The target is YiaG, a DNA-binding transcriptional regulator from Pseudomonadota, possibly one domain of it: MFHYKDCGLSIVWLINGYAQEKMNKGFAYRIEDKSGLHRLIAKALINRRGSLTGREMYFIRSEMNLLTRELGEKMGVGASIVSQWEQSCHPLPRGADIALRTIYVGLLLEESERELHVHLLSESGQDRFIEQLIFRFIDRQWQRYVPLPGSPAEIEPI

The starting design is a 72-residue minibinder: MTKQERKHDLRPLKAGIKLGREITDDIYASQLEKLKKAGKATKKALKKLDKKFTKIYKKQDKQAKKLLKEVG

This is the structural model for those sequences.
């Protein structure tokens, strides 16, 4: 597996769909269909039960192609507050978490997907289990890989 | 939590609740439009759609009240 950190998140792993390239002073890598991958990452984040972090907010805002001011306007807060939240590894305030997910649903999800999400007001817990996000590239498309319960670190298709 | 910090939690929460209702309204209108266009807007079909969305709205209101209490 490859630990995909360049998206700014520490929880993303790729089974395949990457190629490592040699450089003068190290390695670079190329990711198949990065925009498709980032869309799936964002969808996985907004469906996660625990509160999102500021770093995850930054990722989701970038996916929505919004400036901090534009997201702030949608949330009823100033751009500086959005920036302060995004610089943190801590969970967002509950209101910000709910607003962020709802804004994403309204802007980027297809109409058929939005119905499934209109029931999702945040179910933030006090203890957040850090779920790793695992993806595989098959048939020219990214797919979320969910390991079977109790399985070892082996990767199986969903 | 300070008064200003509480405003920064309540404002996004209220915005999210309002937007969630607007999204639900749009979905309801779209499904109603699809029934009319297909010539399937029978009395039974309209009643079924209304019942479906009445349940959704009630659940959203319950959840919104709970969240406003927890934050406020």
């Amino acid at each position: 597996m490859f630990h995909y950190k360049d998206c700014g998140l520490s929880i993303v792993w790729l089974i395949n769909g990457y190629a490592q390239e040699k450089m003068n002073k190290g390695f670079a890598y190329r990711i198949e269909d990065k925009s498709g991958l980032h869309r799936l990452i964002a969808k996985a984040l907004i469906n996660r039960r625990g509160s999102l972090t500021g770093r995850e907010m930054y990722f989701i805002r970038s996916e929505m192609n919004l400036l901090t001011r534009e997201l702030g306007e949608k949330m009823g807060v100033g751009a500086s507050i959005v920036s302060q939240w995004e610089q943190s590894c801590h969970p967002l305030p509950r209101g910000a978490d709910i607003a962020l997910r709802t804004i994403y649903v309204g802007l980027l999800l297809e109409e058929s997907e939005r119905e499934l999400h209109v029931h999702l007001l945040s179910e933030s817990g006090q203890d957040r289990f850090i779920e790793q996000l695992i993806f595989r590239f098959i048939d020219r498309q990214w797919q979320r890989y969910v390991p079977l319960p109790g399985s070892p670190a082996e990767i199986e298709p969903i | 939590m300070t008064k200003q910090e509480r405003k920064h939690d309540l404002r996004p929460l209220k915005a999210g609740i309002k937007l969630g209702r607007e999204i639900t309204d749009d979905i309801y209108a779209s499904q109603l439009e699809k029934l009319k266009k297909a010539g399937k807007a029978t009395k039974k079909a309209l009643k079924k759609l209304d019942k479906k969305f009445t349940k959704i709205y009630k659940k959203q209101d319950k959840q919104a009240k709970k969240l406003l209490k927890e934050v406020g």

The site is mostly helical. The binder's first helix runs from target Met75 and Gly95, past Thr102, to the charged Glu111, Arg114 and Glu115, while its second helix reaches target Arg94, Ile98 and His119. All structures and outcomes here are computed, not measured. Each step mutates the parent sequence, the best design so far, and only improvements carry forward.

Binder Lys34 grazes target Glu111. Is Lys34Met predicted to bind more strongly than the parent sequence, or more weakly? More weakly. Methionine finds no steady contact, and binder Ile27 loses target Glu115. A positive charge probably suits this acidic patch.

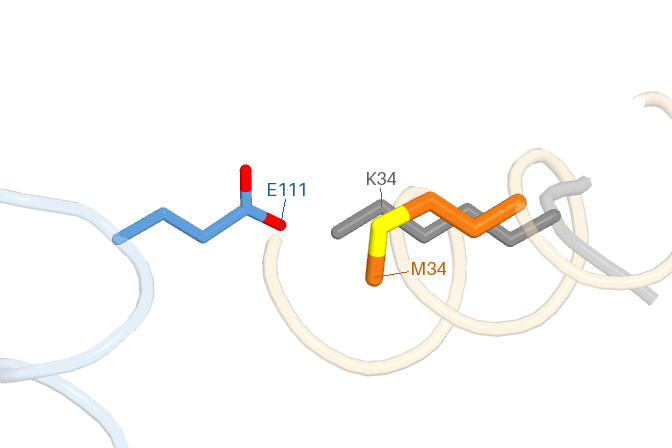
Lys34Met near target Glu111, with the old side chain gray, the new one orange and the target blue. Here and below, any dashes link polar atoms that lie close in one sampled model; the discussion ignores those that don't recur across predictions.

Binder His8 rests on target Ile81, and Leu19 on target Thr102 and Ile103. Which is expected to bind more tightly, His8Asn/Leu19Ile or the parent sequence? The variant, so both mutations stay. Each position keeps its partners, and binder Asp9 gains target Pro93, perhaps because the helix settles differently.

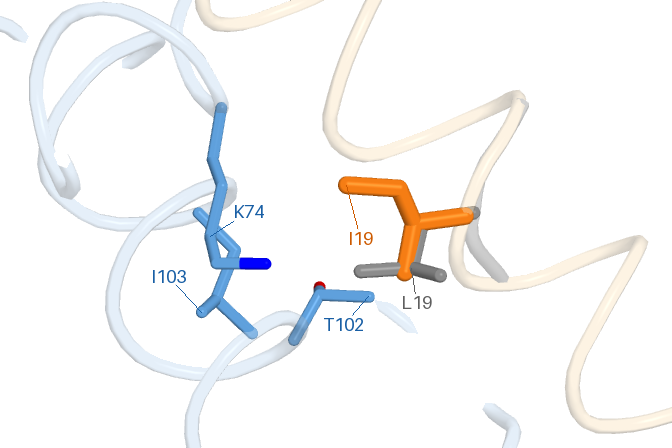
Leu19Ile beside target Lys74, Thr102 and Ile103.

Binder Gly16 skims target Ala99, Thr102 and Leu120, while Ile23 meets target Val105, Gly106 and Arg114. Would Gly16Ala/Ile23Leu strengthen or weaken predicted binding? Neither. Alanine engages target Ile98 and Ala99, but leucine loses Arg114, and binder Asp9 and Leu13 lose contacts too. Gains and losses may cancel.

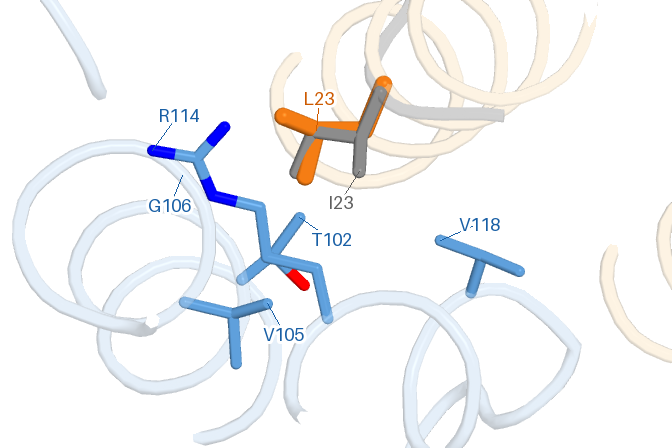
Ile23Leu near target Val105, Gly106 and Arg114.

Binder Gly20 brushes target Thr102, and Gln63 hydrogen-bonds to the backbone of target Leu120. Is Gly20Trp/Gln63Tyr modelled as a stronger binder or a weaker one? It looks equivalent. Tryptophan reaches target Thr102, Val118, Leu121 and Ser122, and tyrosine bonds to target Arg94 and Ser124. Binder Gln60 loses its bond to the target Val118 backbone, possibly offsetting these gains.

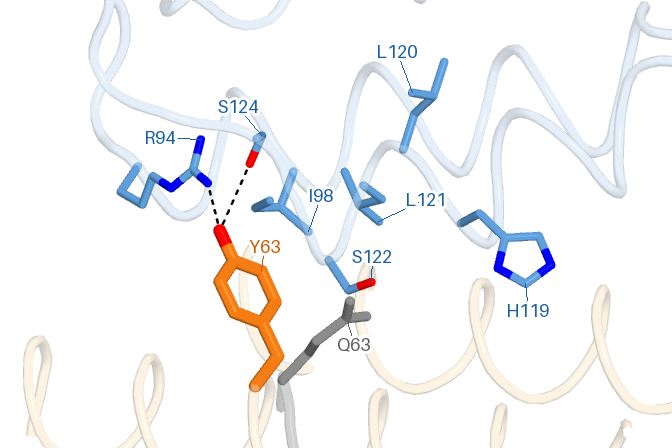
Gln63Tyr among target Arg94, Leu120, Ser122 and Ser124.

Binder Lys66 has no lasting partner on the target. Which should bind more tightly in the model, Lys66Leu or the parent sequence? Neither. Leucine also stays out of the interface, which likely explains the tie.

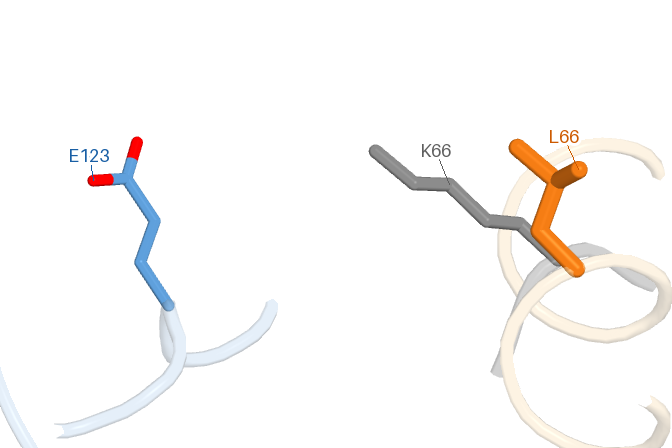
Lys66Leu with target Glu123.

Binder Lys59 also lacks a steady contact. Would Lys59Glu make predicted binding stronger or weaker? Stronger, and it is kept. Glutamate lies against target His119, and binder Ile56 gains target Val118 and His119, suggesting a better-seated second helix.

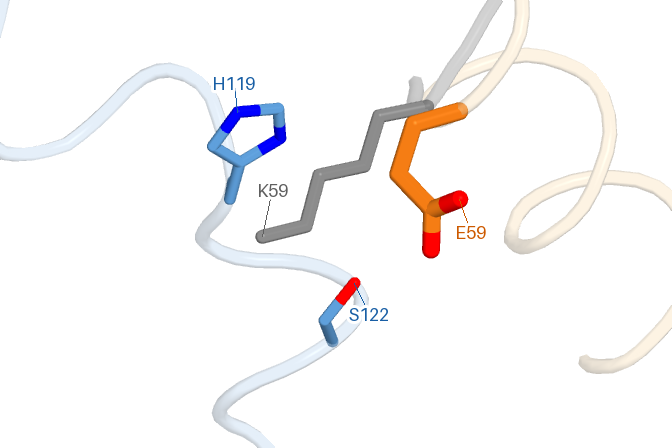
Lys59Glu near target His119 and Ser122.

Binder Pro12 sits against target Met75, Val77, Gly95 and Ala96, and Ile27 against target Arg114 and Glu115. Is Pro12Gly/Ile27Leu expected to be a stronger binder or a weaker one? A stronger one, and it becomes the parent sequence. Glycine makes little contact, but leucine adds target Glu111, binder Asn8 adds target Val77, and binder Asp9 bonds to the target Ala96 backbone. Removing proline may relax the helix, though neither mutation is tested alone.

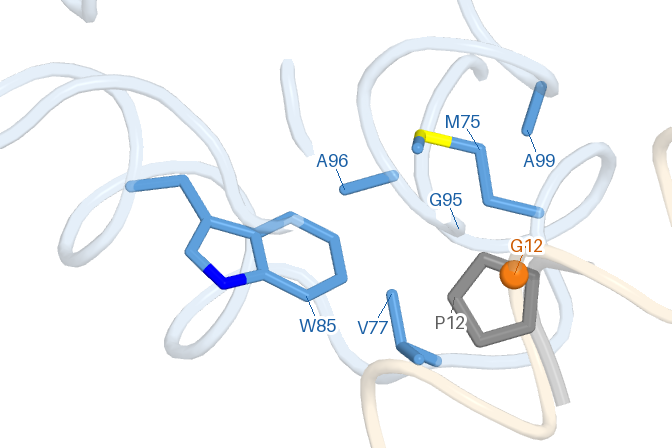
Pro12Gly amid target Met75, Val77, Gly95 and Ala96.

Binder Asp9 now bonds to the backbone of target Gly95 and Ala96, while Ile19 covers target Thr102 and Ile103. Which is predicted to hold more tightly, Asp9Leu/Ile19Thr or the parent sequence? The parent sequence, by far. The variant cannot be placed reliably on the target. Leucine's side chain cannot hydrogen-bond and threonine offers less nonpolar surface, so either could be responsible.

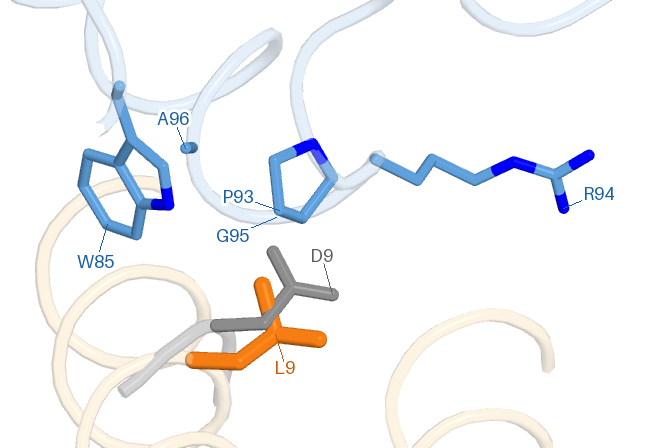
Asp9Leu with target Pro93, Gly95 and Ala96.

Binder Arg11 contacts target Gly76 and Val77, Ile17 grazes target Leu120, and Ile23 meets target Val105, Gly106 and Arg114. Would Arg11Lys/Ile17Met/Ile23Val raise or lower computed affinity? Lower it. Lysine keeps both partners, methionine has none, and valine retains only target Arg114. Valine may be too short to span this patch.

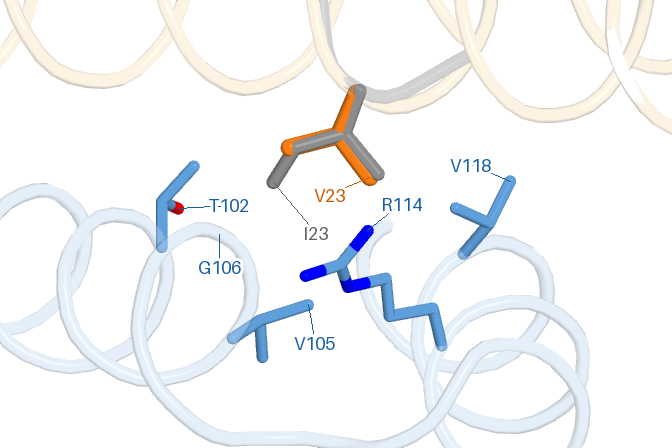
Ile23Val near target Val105, Gly106 and Arg114.

Binder Leu27 lies across target Glu111, Arg114 and Glu115, Gln63 engages target His119 and Leu120, and Val71 skims target Arg94 and Gly95. Is Leu27Phe/Gln63Arg/Val71Leu a stronger or weaker predicted binder? Far weaker. Phenylalanine and binder Ile23 both lose target Arg114, the new arginine meets target His119 and Leu121, and Leu71 stays peripheral. The bulky ring may disturb the first helix, but the causes cannot be separated.

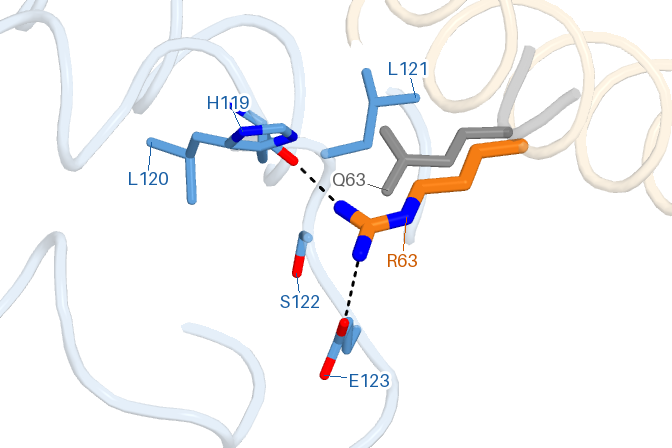
Gln63Arg beside target His119, Leu120 and Leu121.

Binder Asn8 touches target Val77 and Ile81, and Gln31 hydrogen-bonds to target Glu115. Which is expected to bind better, Asn8Gln/Gln31Ala or the parent sequence? The parent sequence. Gln8 keeps its partners, but alanine gives up the hydrogen bond, a plausible cost, and binder Arg11 loses target Val77.

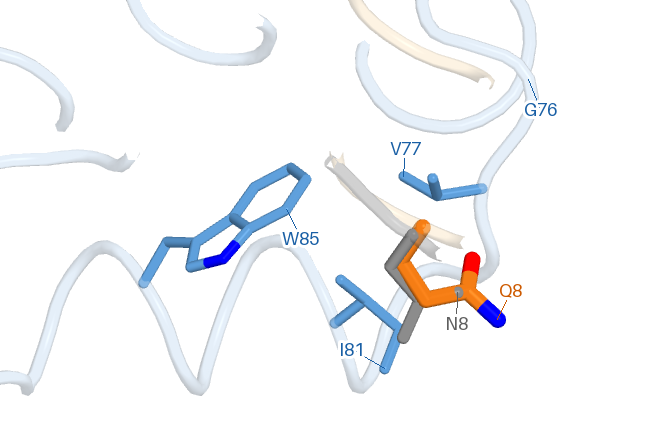
Asn8Gln near target Val77 and Ile81.

Binder Glu70 forms a salt bridge with target Arg94, and Leu27 still covers the target's charged patch. Would Leu27Gln/Glu70Arg strengthen or weaken modelled binding? Weaken it greatly, leaving no dependable bound structure. Arginine may repel target Arg94, and glutamine may fit the nonpolar stems of the charged side chains less well than leucine.

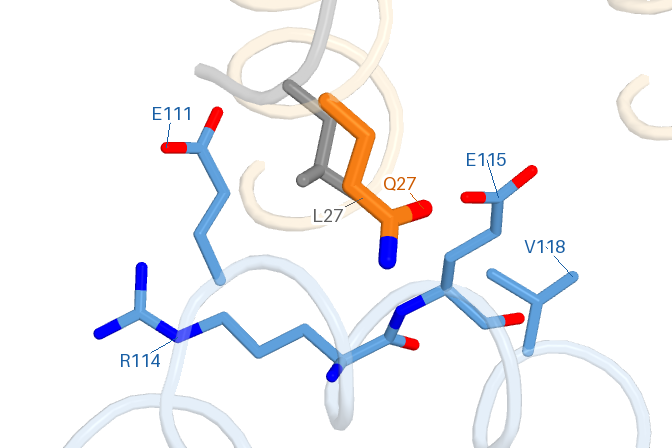
Leu27Gln with target Glu111, Arg114 and Glu115.

Binder Gly12 lightly touches target Met75, Gly95 and Ala99, Gly20 brushes target Thr102, and Lys34 now pairs with target Glu111. Is Gly12Ala/Gly20Leu/Lys34Arg predicted to bind more strongly or more weakly? More strongly, so all three carry forward. Alanine's contacts remain light, leucine reaches target Val118 and Leu121, and arginine keeps the salt bridge. Replacing two glycines may steady the helix while adding nonpolar contact.

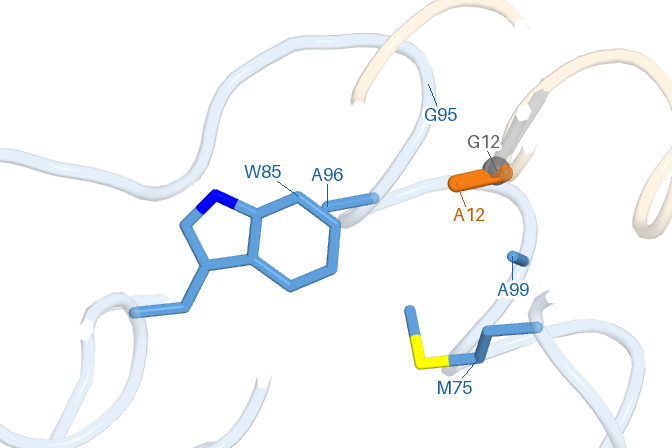
Gly12Ala amid target Met75, Trp85, Gly95 and Ala99.

Binder Leu20 now meets target Val118 and Leu121, Gln31 bonds to target Glu115, and Glu59 engages target His119 and Ser122. Which has the higher computed affinity, Leu20Asn/Gln31Asn/Glu59Lys or the parent sequence? They look equivalent. The new residues retain target Leu121, Glu115 and His119, respectively. Neither leucine at 20 nor a negative charge at 59 seems essential in this setting.

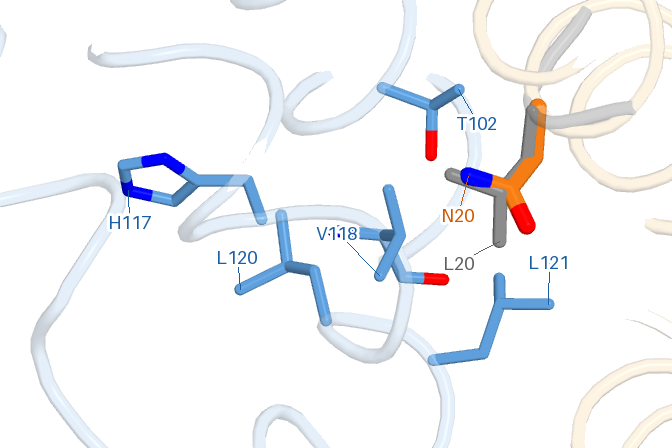
Leu20Asn near target Val118 and Leu121.

Binder Gly16 skims target Ala99 and Thr102, and Leu67 rests on target Ile98 and Leu121. Would Gly16Phe/Leu67Val give a stronger or weaker predicted binder? Weaker. Phenylalanine reaches target Ile98, Ala99, Thr102 and Leu121, but binder positions 17, 20 and 67 all lose that leucine. The ring may crowd out its neighbors, or valine may be too short.

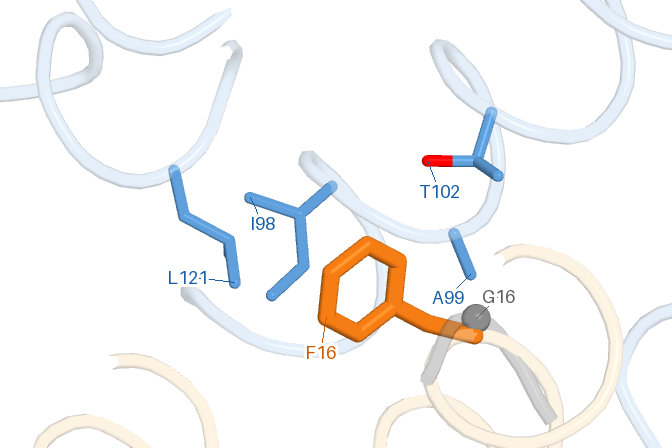
Gly16Phe among target Ile98, Ala99, Thr102 and Leu121.

Binder Met1 leans on target Pro93. Is Met1Gln expected to bind more strongly or more weakly? Neither. Glutamine only grazes the proline, so this terminal contact probably matters little.

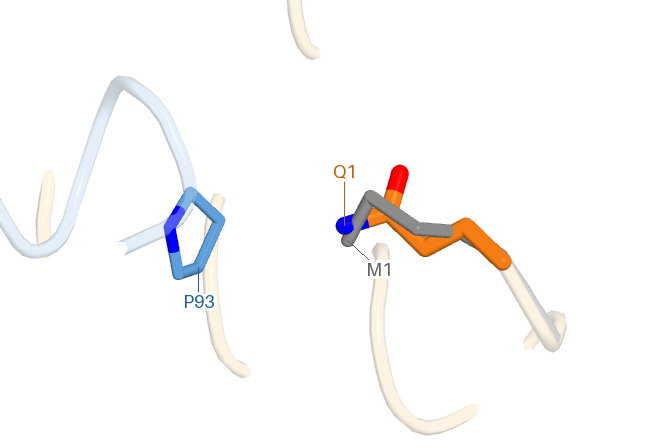
Met1Gln beside target Pro93.

Binder Asp9 still bonds to the target Gly95 and Ala96 backbone, and Gln63 now lies against target Leu121 and Ser122. Which is modelled as the tighter binder, Asp9Tyr/Gln63Met or the parent sequence? The parent sequence, by a wide margin. Tyrosine touches target Pro93, Arg94 and Gly95 without those bonds, and methionine hardly engages. Both variants lacking Asp9 fare very poorly, which implicates its hydrogen bonds, although each carries another mutation.

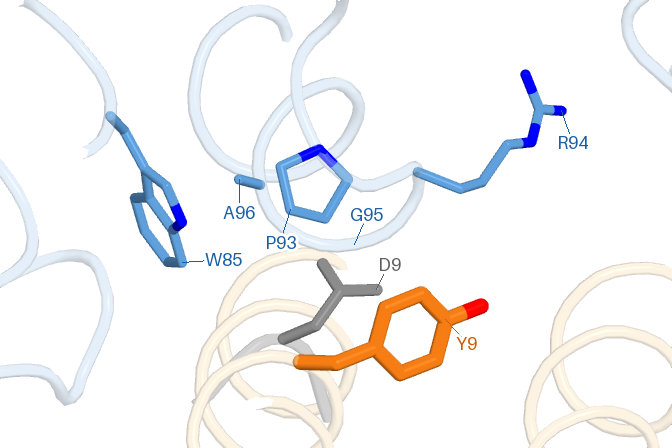
Asp9Tyr near target Pro93, Arg94, Gly95 and Ala96.

Binder Ile19 covers target Thr102 and Ile103. Would the reversal Ile19Leu raise or lower predicted affinity? It stays comparable. Leucine keeps both partners, hinting that His8Asn mattered more in the earlier pair.

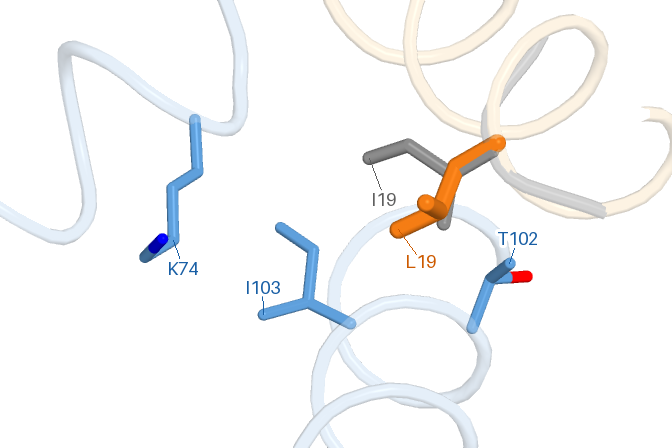
Ile19Leu beside target Lys74, Thr102 and Ile103.

Binder Thr24 grazes target Val118, and Ile56 rests on target Val118 and His119. Is Thr24Met/Ile56Leu expected to be a stronger binder or a weaker one? Neither. Both new residues touch only lightly, and binder Glu59 and Gln60 lose contacts. The contacts do not explain the tie.

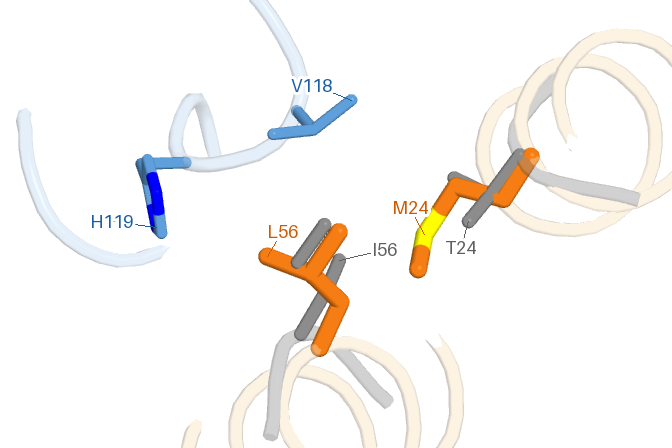
Ile56Leu and Thr24Met near target Val118 and His119.

The best design carries His8Asn/Pro12Ala/Leu19Ile/Gly20Leu/Ile27Leu/Lys34Arg/Lys59Glu, has a confidently modelled interface, and is predicted to bind far better than the start: MTKQERKNDLRALKAGIKILREITDDLYASQLERLKKAGKATKKALKKLDKKFTKIYKEQDKQAKKLLKEVG

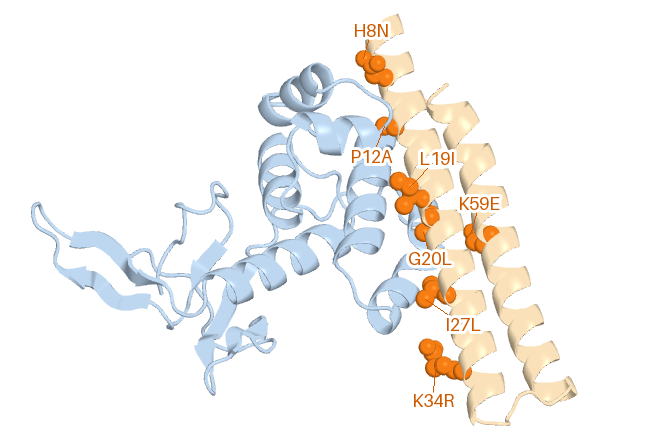
The final complex, with the target pale blue, the binder pale orange and the changed side chains as orange spheres.

What, then, does this target want? On the binder's first helix, the predictions favor Asp9 bonding to the backbone of target Gly95 and Ala96, with asparagine at 8 and a small residue in place of proline at 12. Aliphatic side chains carry the middle: isoleucine or leucine at 19 and 23, leucine at the more tolerant 20, and Leu27 across the target's charged patch. A hydrogen-bonding amide at 31 and a positive charge at 34 suit target Glu115 and Glu111. On the second helix, the favored design sets Ile56, Glu59, Gln60, Gln63 and Leu67 along target Val118 to Ser122.

The predictions argue against replacing binder Asp9, shortening residue 23, putting an aromatic or polar residue at 27, placing a large ring at 16, or removing the polar groups at 31 and 34. Most of these cautions come from combined mutations, so the share of each position remains an inference.